Q: A lone phenylalanine stands among the acidic side chains of this mostly helical site on a MafI family immunity protein.

The target sequence is: MYISEVKAELLRLLADSPIASPDVIELVREFVHVGEEGLAFDTLCSSIHEDDLPISRSFYERLVAIAPEVGMEESLDGLEELVREH

The starting binder, a nanobody, is: QVQLVESGGGLVQPGGSLRLSCAASGFTVSSKFMYWVRQAPGKGPEWLSHMDGKRGRTKYTDSVKGRFTISRDNAKNTLYLQMNSLKPDDTAVYYCVALDTSSSGALYWGQGTQVTVSS

Structure prediction before any mutation:
């Protein structure tokens, strides 16, 4: 996956996420823009985990797919437990 | 009121070590995402490491991985950055930053502490 595709997917994941904090949203965007895709992904995942935000199976699978591209597979720890079917 | 006060900076020779402290007040360090950020003259901020609130997990950028260690002491409400194998390129003002992830939360910065690595 090209780096431009990784950046675009991170921004789409952020937009599709249950994260509501304007400061988390802006910080993740900043990390993507300055080339810190690993920190962007980890901040996104950690925000979901810290606030116990429910996510869909398809959203979780998108996180799993991008994690190796940014070298942050450990950011997924605990997130599968937040998957909800509605 | 949230306050972050960094200390422990100074002049050190290449290859040396320093430990930075970030004393927090107005919140518990374990309740927020904590970051170390540095800014060298004429450069943008470089986000070096962070520590999750609940899990206490740590992450590092490649430029400092293996040399720097973030930790916290919840009893002292203090975040630390242990810096080993320091290089002239590590010269910067180092900031402690706290992120409140709630919908009403904010990003809080300390005043910074200068680290200078030179012979």

How are changes to it judged?

A: Each effect comes from comparing predicted interfaces, so structures and outcomes alike are computed rather than measured. Every variant is compared with the parent sequence, the best design so far. Numbering is sequential along each chain, not by an antibody scheme.

Q: Binder S103, in CDR3, grazes target A20, S21 and P22. What is your best estimate of whether S103P strengthens, weakens or preserves binding?

A: Preserves it, by this estimate. Proline rests against target A20, apparently adding little, so the parent sequence stays.

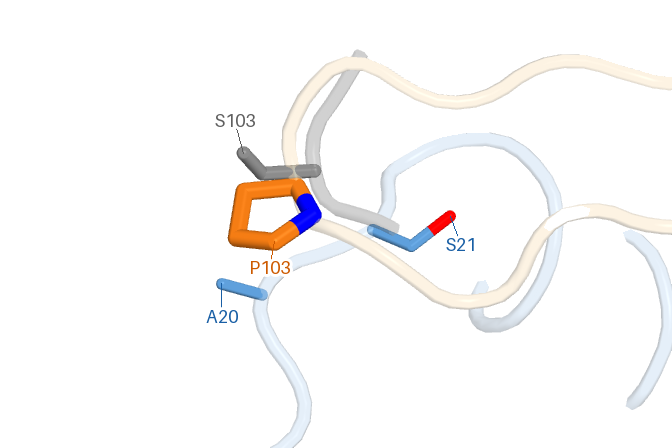
S103P beside target A20 and S21, with the old side chain gray, the new one orange and target residues blue. Each close-up shows one of several predicted models, with close polar atoms joined by dashes; some don't hold up in repeat predictions, and the text doesn't count them.

Q: Binder F33, in CDR1, lies against target S46, S47 and E50. What happens when the binder carries F33H?

A: Predicted binding stays level. Histidine loses target S47 but still covers S46 and E50, suggesting that a smaller ring can serve. F33 is kept.

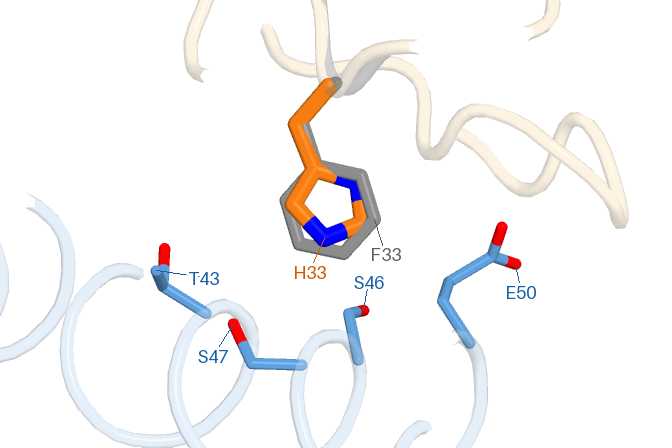
F33H with target T43, S46, S47 and E50.

Q: Binder H50, in CDR2, touches and hydrogen-bonds to target D42. What happens in the H50Y variant?

A: Modelled binding likely stays put. Tyrosine touches target L39 and hydrogen-bonds to D42 and S46, but binder G53 loses a backbone bond to target E50, perhaps offsetting the gain. The change is not adopted.

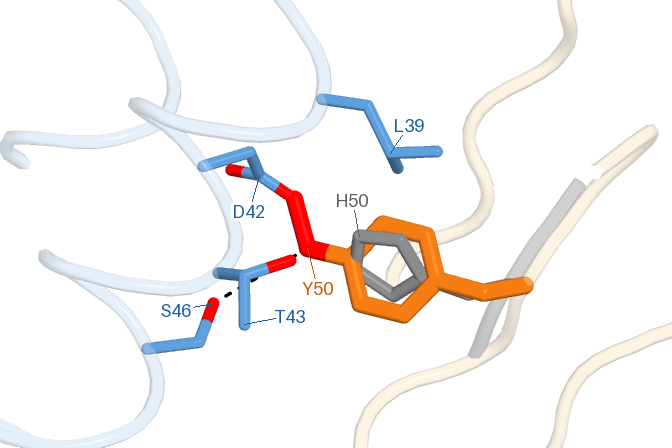
H50Y with target L39, D42, T43 and S46.

Q: Binder A106 and L107, in CDR3, both hydrogen-bond to target D23 through their backbones. Does A106G/L107M reduce binding?

A: No, it greatly increases predicted binding, and this becomes the parent sequence. Glycine keeps its bond, methionine settles against target D23 and L27, and binder K59 gains a salt bridge to target E74. A more flexible loop may fit the helix better, though neither change can be credited alone.

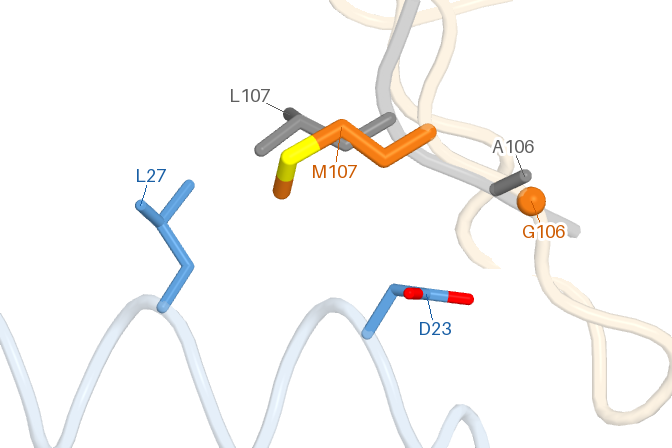
A106G/L107M with target D23 and L27.

Q: In the binder's CDR3, L99 sits against target D23 and V24, while S103 skims A20 through P22. Would you estimate that L99W/S103P strengthens, weakens or preserves binding?

A: Weakens it sharply, by this estimate, and the pair is dropped. The binder cannot be placed reliably, so its contacts are unknown. Since S103P alone is neutral in the starting design, the bulky tryptophan is the likelier cause.

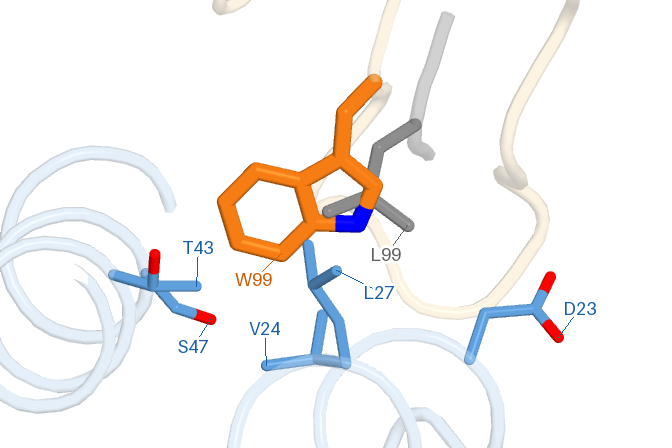
L99W with target D23, V24, L27, T43 and S47.

Q: Binder H50 hydrogen-bonds to target D42, and the backbone of binder D100 to target S21. What happens when the binder carries H50E/D100E?

A: Computed binding improves, and both changes carry forward. Binder E100 keeps the backbone bond. Binder E50 sits near the like charge of target D42 but hydrogen-bonds to target T43, while binder K59 gains a salt bridge to D42. Those gains may outweigh the repulsion, but each change's share is unclear.

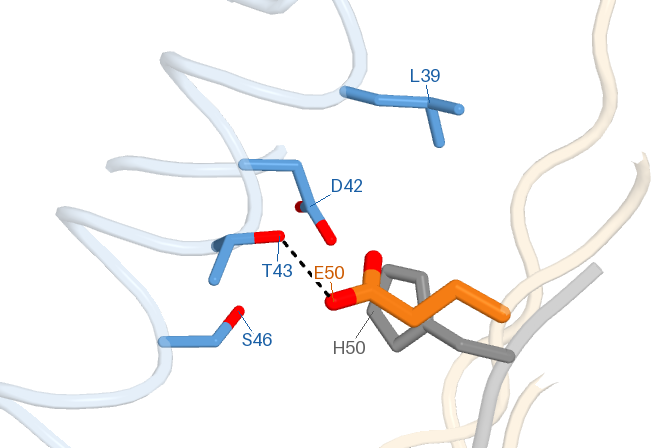
H50E with target L39, D42, T43 and S46.

Q: Next to that E100 bond to target S21, binder T101 touches target V24 and hydrogen-bonds to D51. What happens in the E100D/T101S variant?

A: Predicted binding goes down, so the parent sequence stands. Aspartate loses the S21 bond, and serine keeps target D51 but trades V24 for S47. Binder K59 also loses its salt bridge to target D42. Either shortened side chain could be loosening the fit.

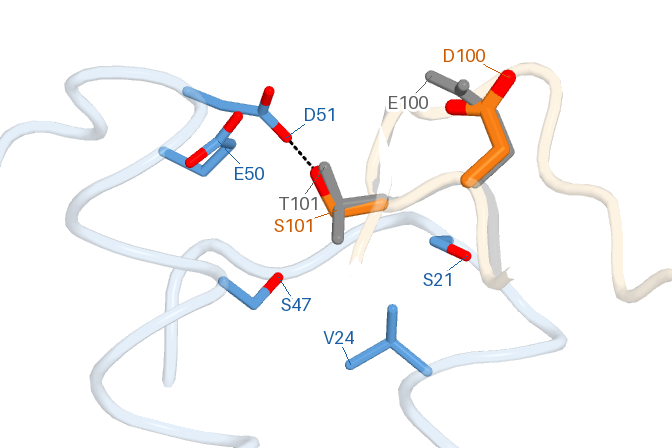
E100D/T101S with target S21, V24, S47, E50 and D51.

Q: Binder E50 hydrogen-bonds to target T43, close to D42. Does E50K reduce binding?

A: No, it increases modelled binding, and K50 joins the parent sequence. Lysine forms a salt bridge with target D42, lies along T43 and hydrogen-bonds to S46. Turning repulsion into attraction plausibly explains the gain.

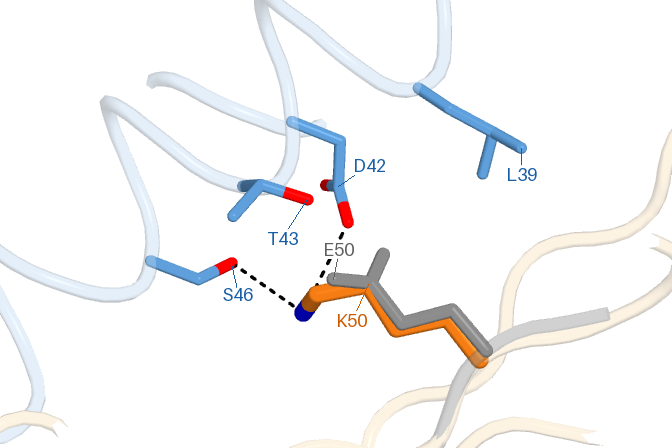
E50K with target L39, D42, T43 and S46.

Q: Binder G105, in CDR3, lightly brushes target S21, P22 and D23. By your estimate, does G105L strengthen, weaken or preserve binding?

A: Weakens it, by this estimate, so glycine stays. Leucine only grazes target D23, and neighboring backbone bonds rearrange, with binder E100 losing target S21. The loop may need glycine's freedom to bend.

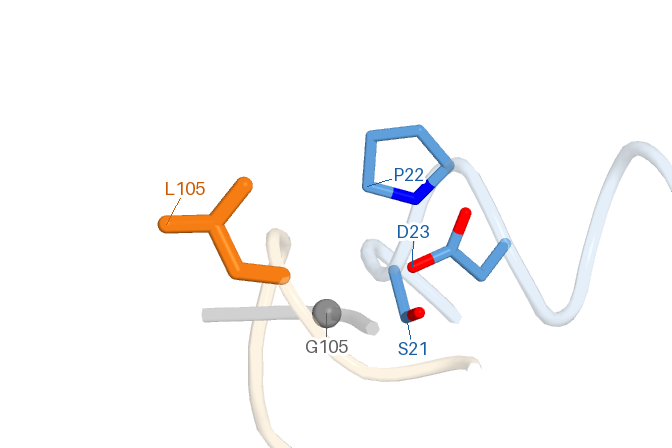
G105L with target S21, P22 and D23.

Q: Binder K50 engages target D42, T43 and S46. What happens when the binder carries K50H?

A: Predicted binding deteriorates badly, and lysine is retained. Histidine makes just a hydrogen bond to target D42. Being shorter and mostly uncharged, it probably cannot replace lysine's reach or salt bridge.

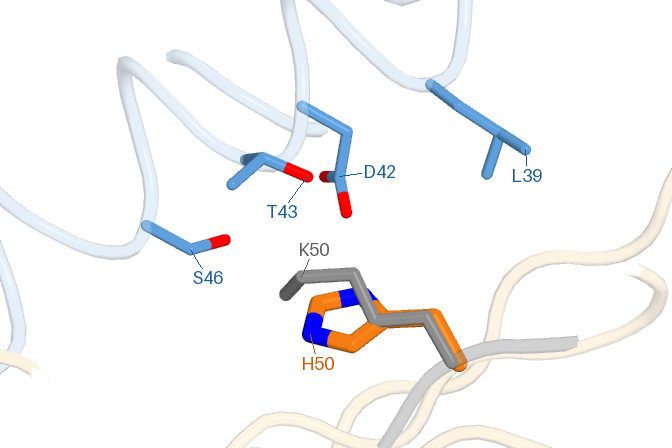
K50H with target L39, D42, T43 and S46.

Q: Binder L99 rests on target D23 and V24. What happens in the L99Q variant?

A: Computed binding goes down steeply, so leucine remains. Glutamine touches only target V24, while binder Y35 and E100 lose hydrogen bonds to target T43 and S21, respectively. A polar amide seems to unsettle this hydrophobic spot and its surroundings.

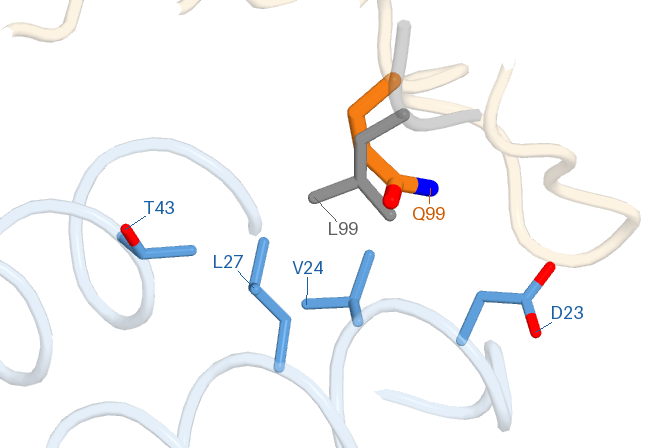
L99Q with target D23, V24, L27 and T43.

Q: With binder L99 against target D23 and V24, and binder S103 at the fringe of target A20 through P22, does L99I/S103I reduce binding?

A: Yes, it greatly reduces predicted binding, and neither change is kept. Binder I99 meets target L27 instead, and binder I103 leans on target A20. Isoleucine's branching near the backbone may fit position 99 poorly, though S103I could contribute.

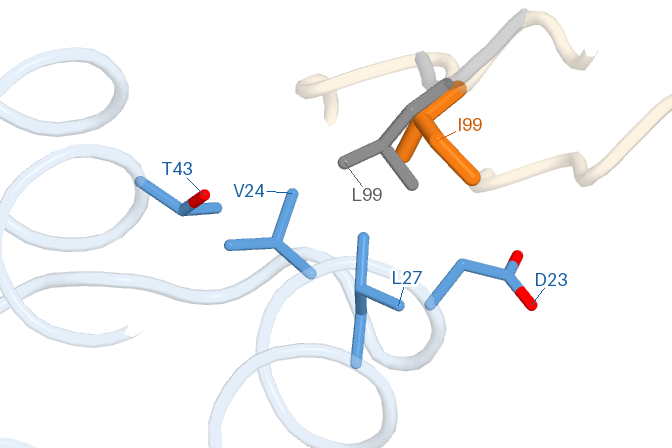
L99I with target D23, V24, L27 and T43.

Q: Binder F33 covers target S46, S47 and E50. Could you estimate whether F33D strengthens, weakens or preserves binding?

A: Weakens it, by this estimate, so F33 stays. Aspartate hydrogen-bonds to target S46 but brings a negative charge near target E50. That repulsion and the missing ring could explain why it fares worse than histidine.

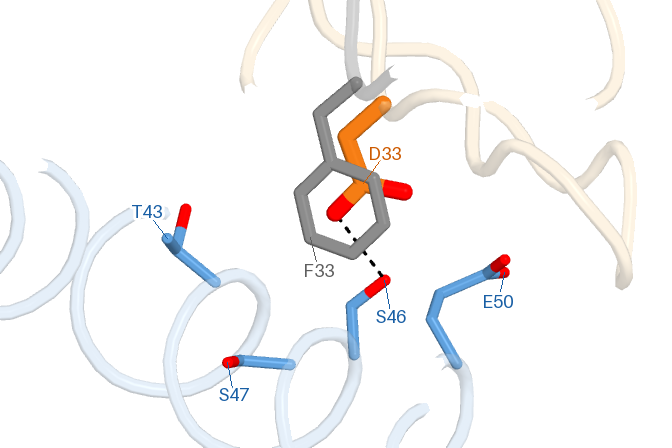
F33D with target T43, S46, S47 and E50.

Q: Binder S31, in CDR1, hardly reaches target E50. Binder R57, in CDR2, hydrogen-bonds to the backbone of target E74 and forms a salt bridge with D77. What happens when the binder carries S31H/R57Y?

A: Modelled binding probably stays level, leaving the parent sequence unchanged. Histidine remains peripheral. Tyrosine lies against target E74 and D77 and hydrogen-bonds to the latter, perhaps compensating for the lost salt bridge.

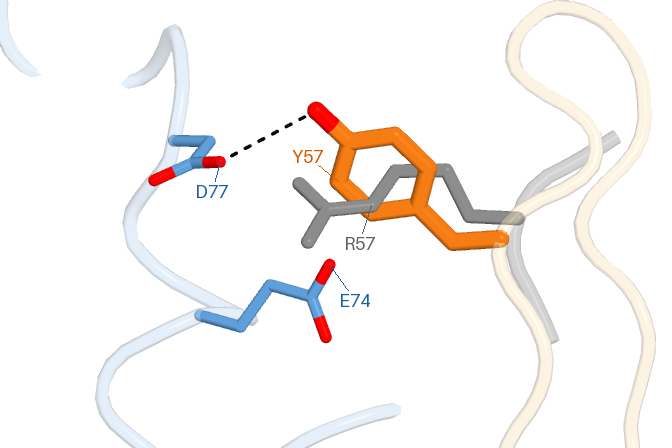
R57Y with target E74 and D77.

Q: Binder K59, in CDR2, contacts target D42 and M72, while binder T101 touches target V24 and bonds to D51. What happens in the K59S/T101E variant?

A: Binding is expected to go down, and the pair is set aside. Serine hydrogen-bonds to target D42 but loses M72. Glutamate leaves target V24 and sits near the acidic E50 and D51. Both changes make the binder more negative, which probably suits these patches poorly.

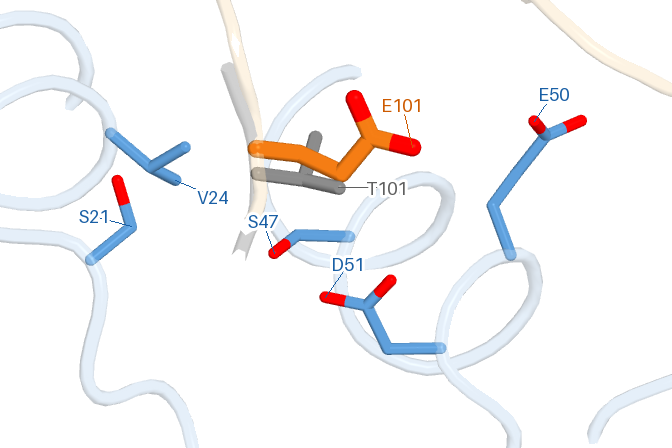
T101E with target S21, V24, S47, E50 and D51.

Q: Binder T101 meets target V24 and D51, and binder M107 now rests on target D23. Does T101S/M107L reduce binding?

A: Yes, it reduces predicted binding, so neither change is adopted. Leucine still touches target D23, and serine keeps the D51 bond but loses V24. Both variants containing T101S lose that contact, hinting that threonine's methyl group matters, though neither isolates it.

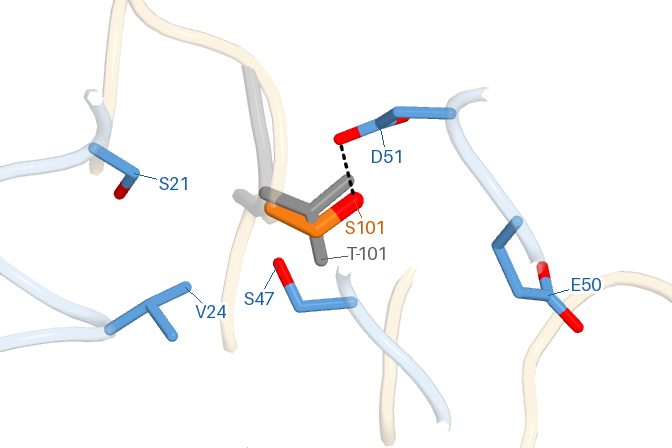
T101S with target S21, V24, S47, E50 and D51.

Q: Which design is best overall?

A: The one carrying H50K/D100E/A106G/L107M. Its interface is confidently modelled, and its predicted binding is far better than the starting design's.

Its sequence is: QVQLVESGGGLVQPGGSLRLSCAASGFTVSSKFMYWVRQAPGKGPEWLSKMDGKRGRTKYTDSVKGRFTISRDNAKNTLYLQMNSLKPDDTAVYYCVALETSSSGGMYWGQGTQVTVSS

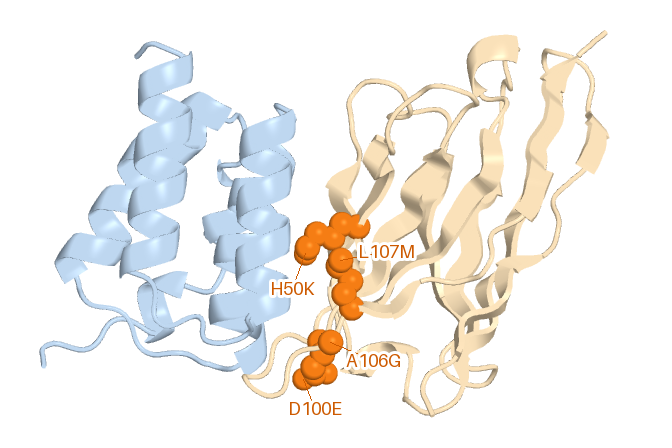
The whole final complex, with the target pale blue, the binder pale orange and side chains that differ from the start as orange spheres.

Q: What does this target want from a binder?

A: The predictions favor a long, positive lysine at binder position 50, reaching target D42, T43 and S46, and leucine at binder position 99, against target D23 and V24. Elsewhere in the binder they favor a ring at 33, glycine at 105 and, on evidence from paired changes only, G106 with M107, T101 and possibly E100. Binder Y35 and W47 cover target L27 and F31 in both the starting and final models, though no variant tests them.

The predictions argue against polar, bulkier or differently branched replacements for binder L99, against a large side chain at 105, and against acidic residues at binder positions 33 and 101, which face the target's E50 and D51.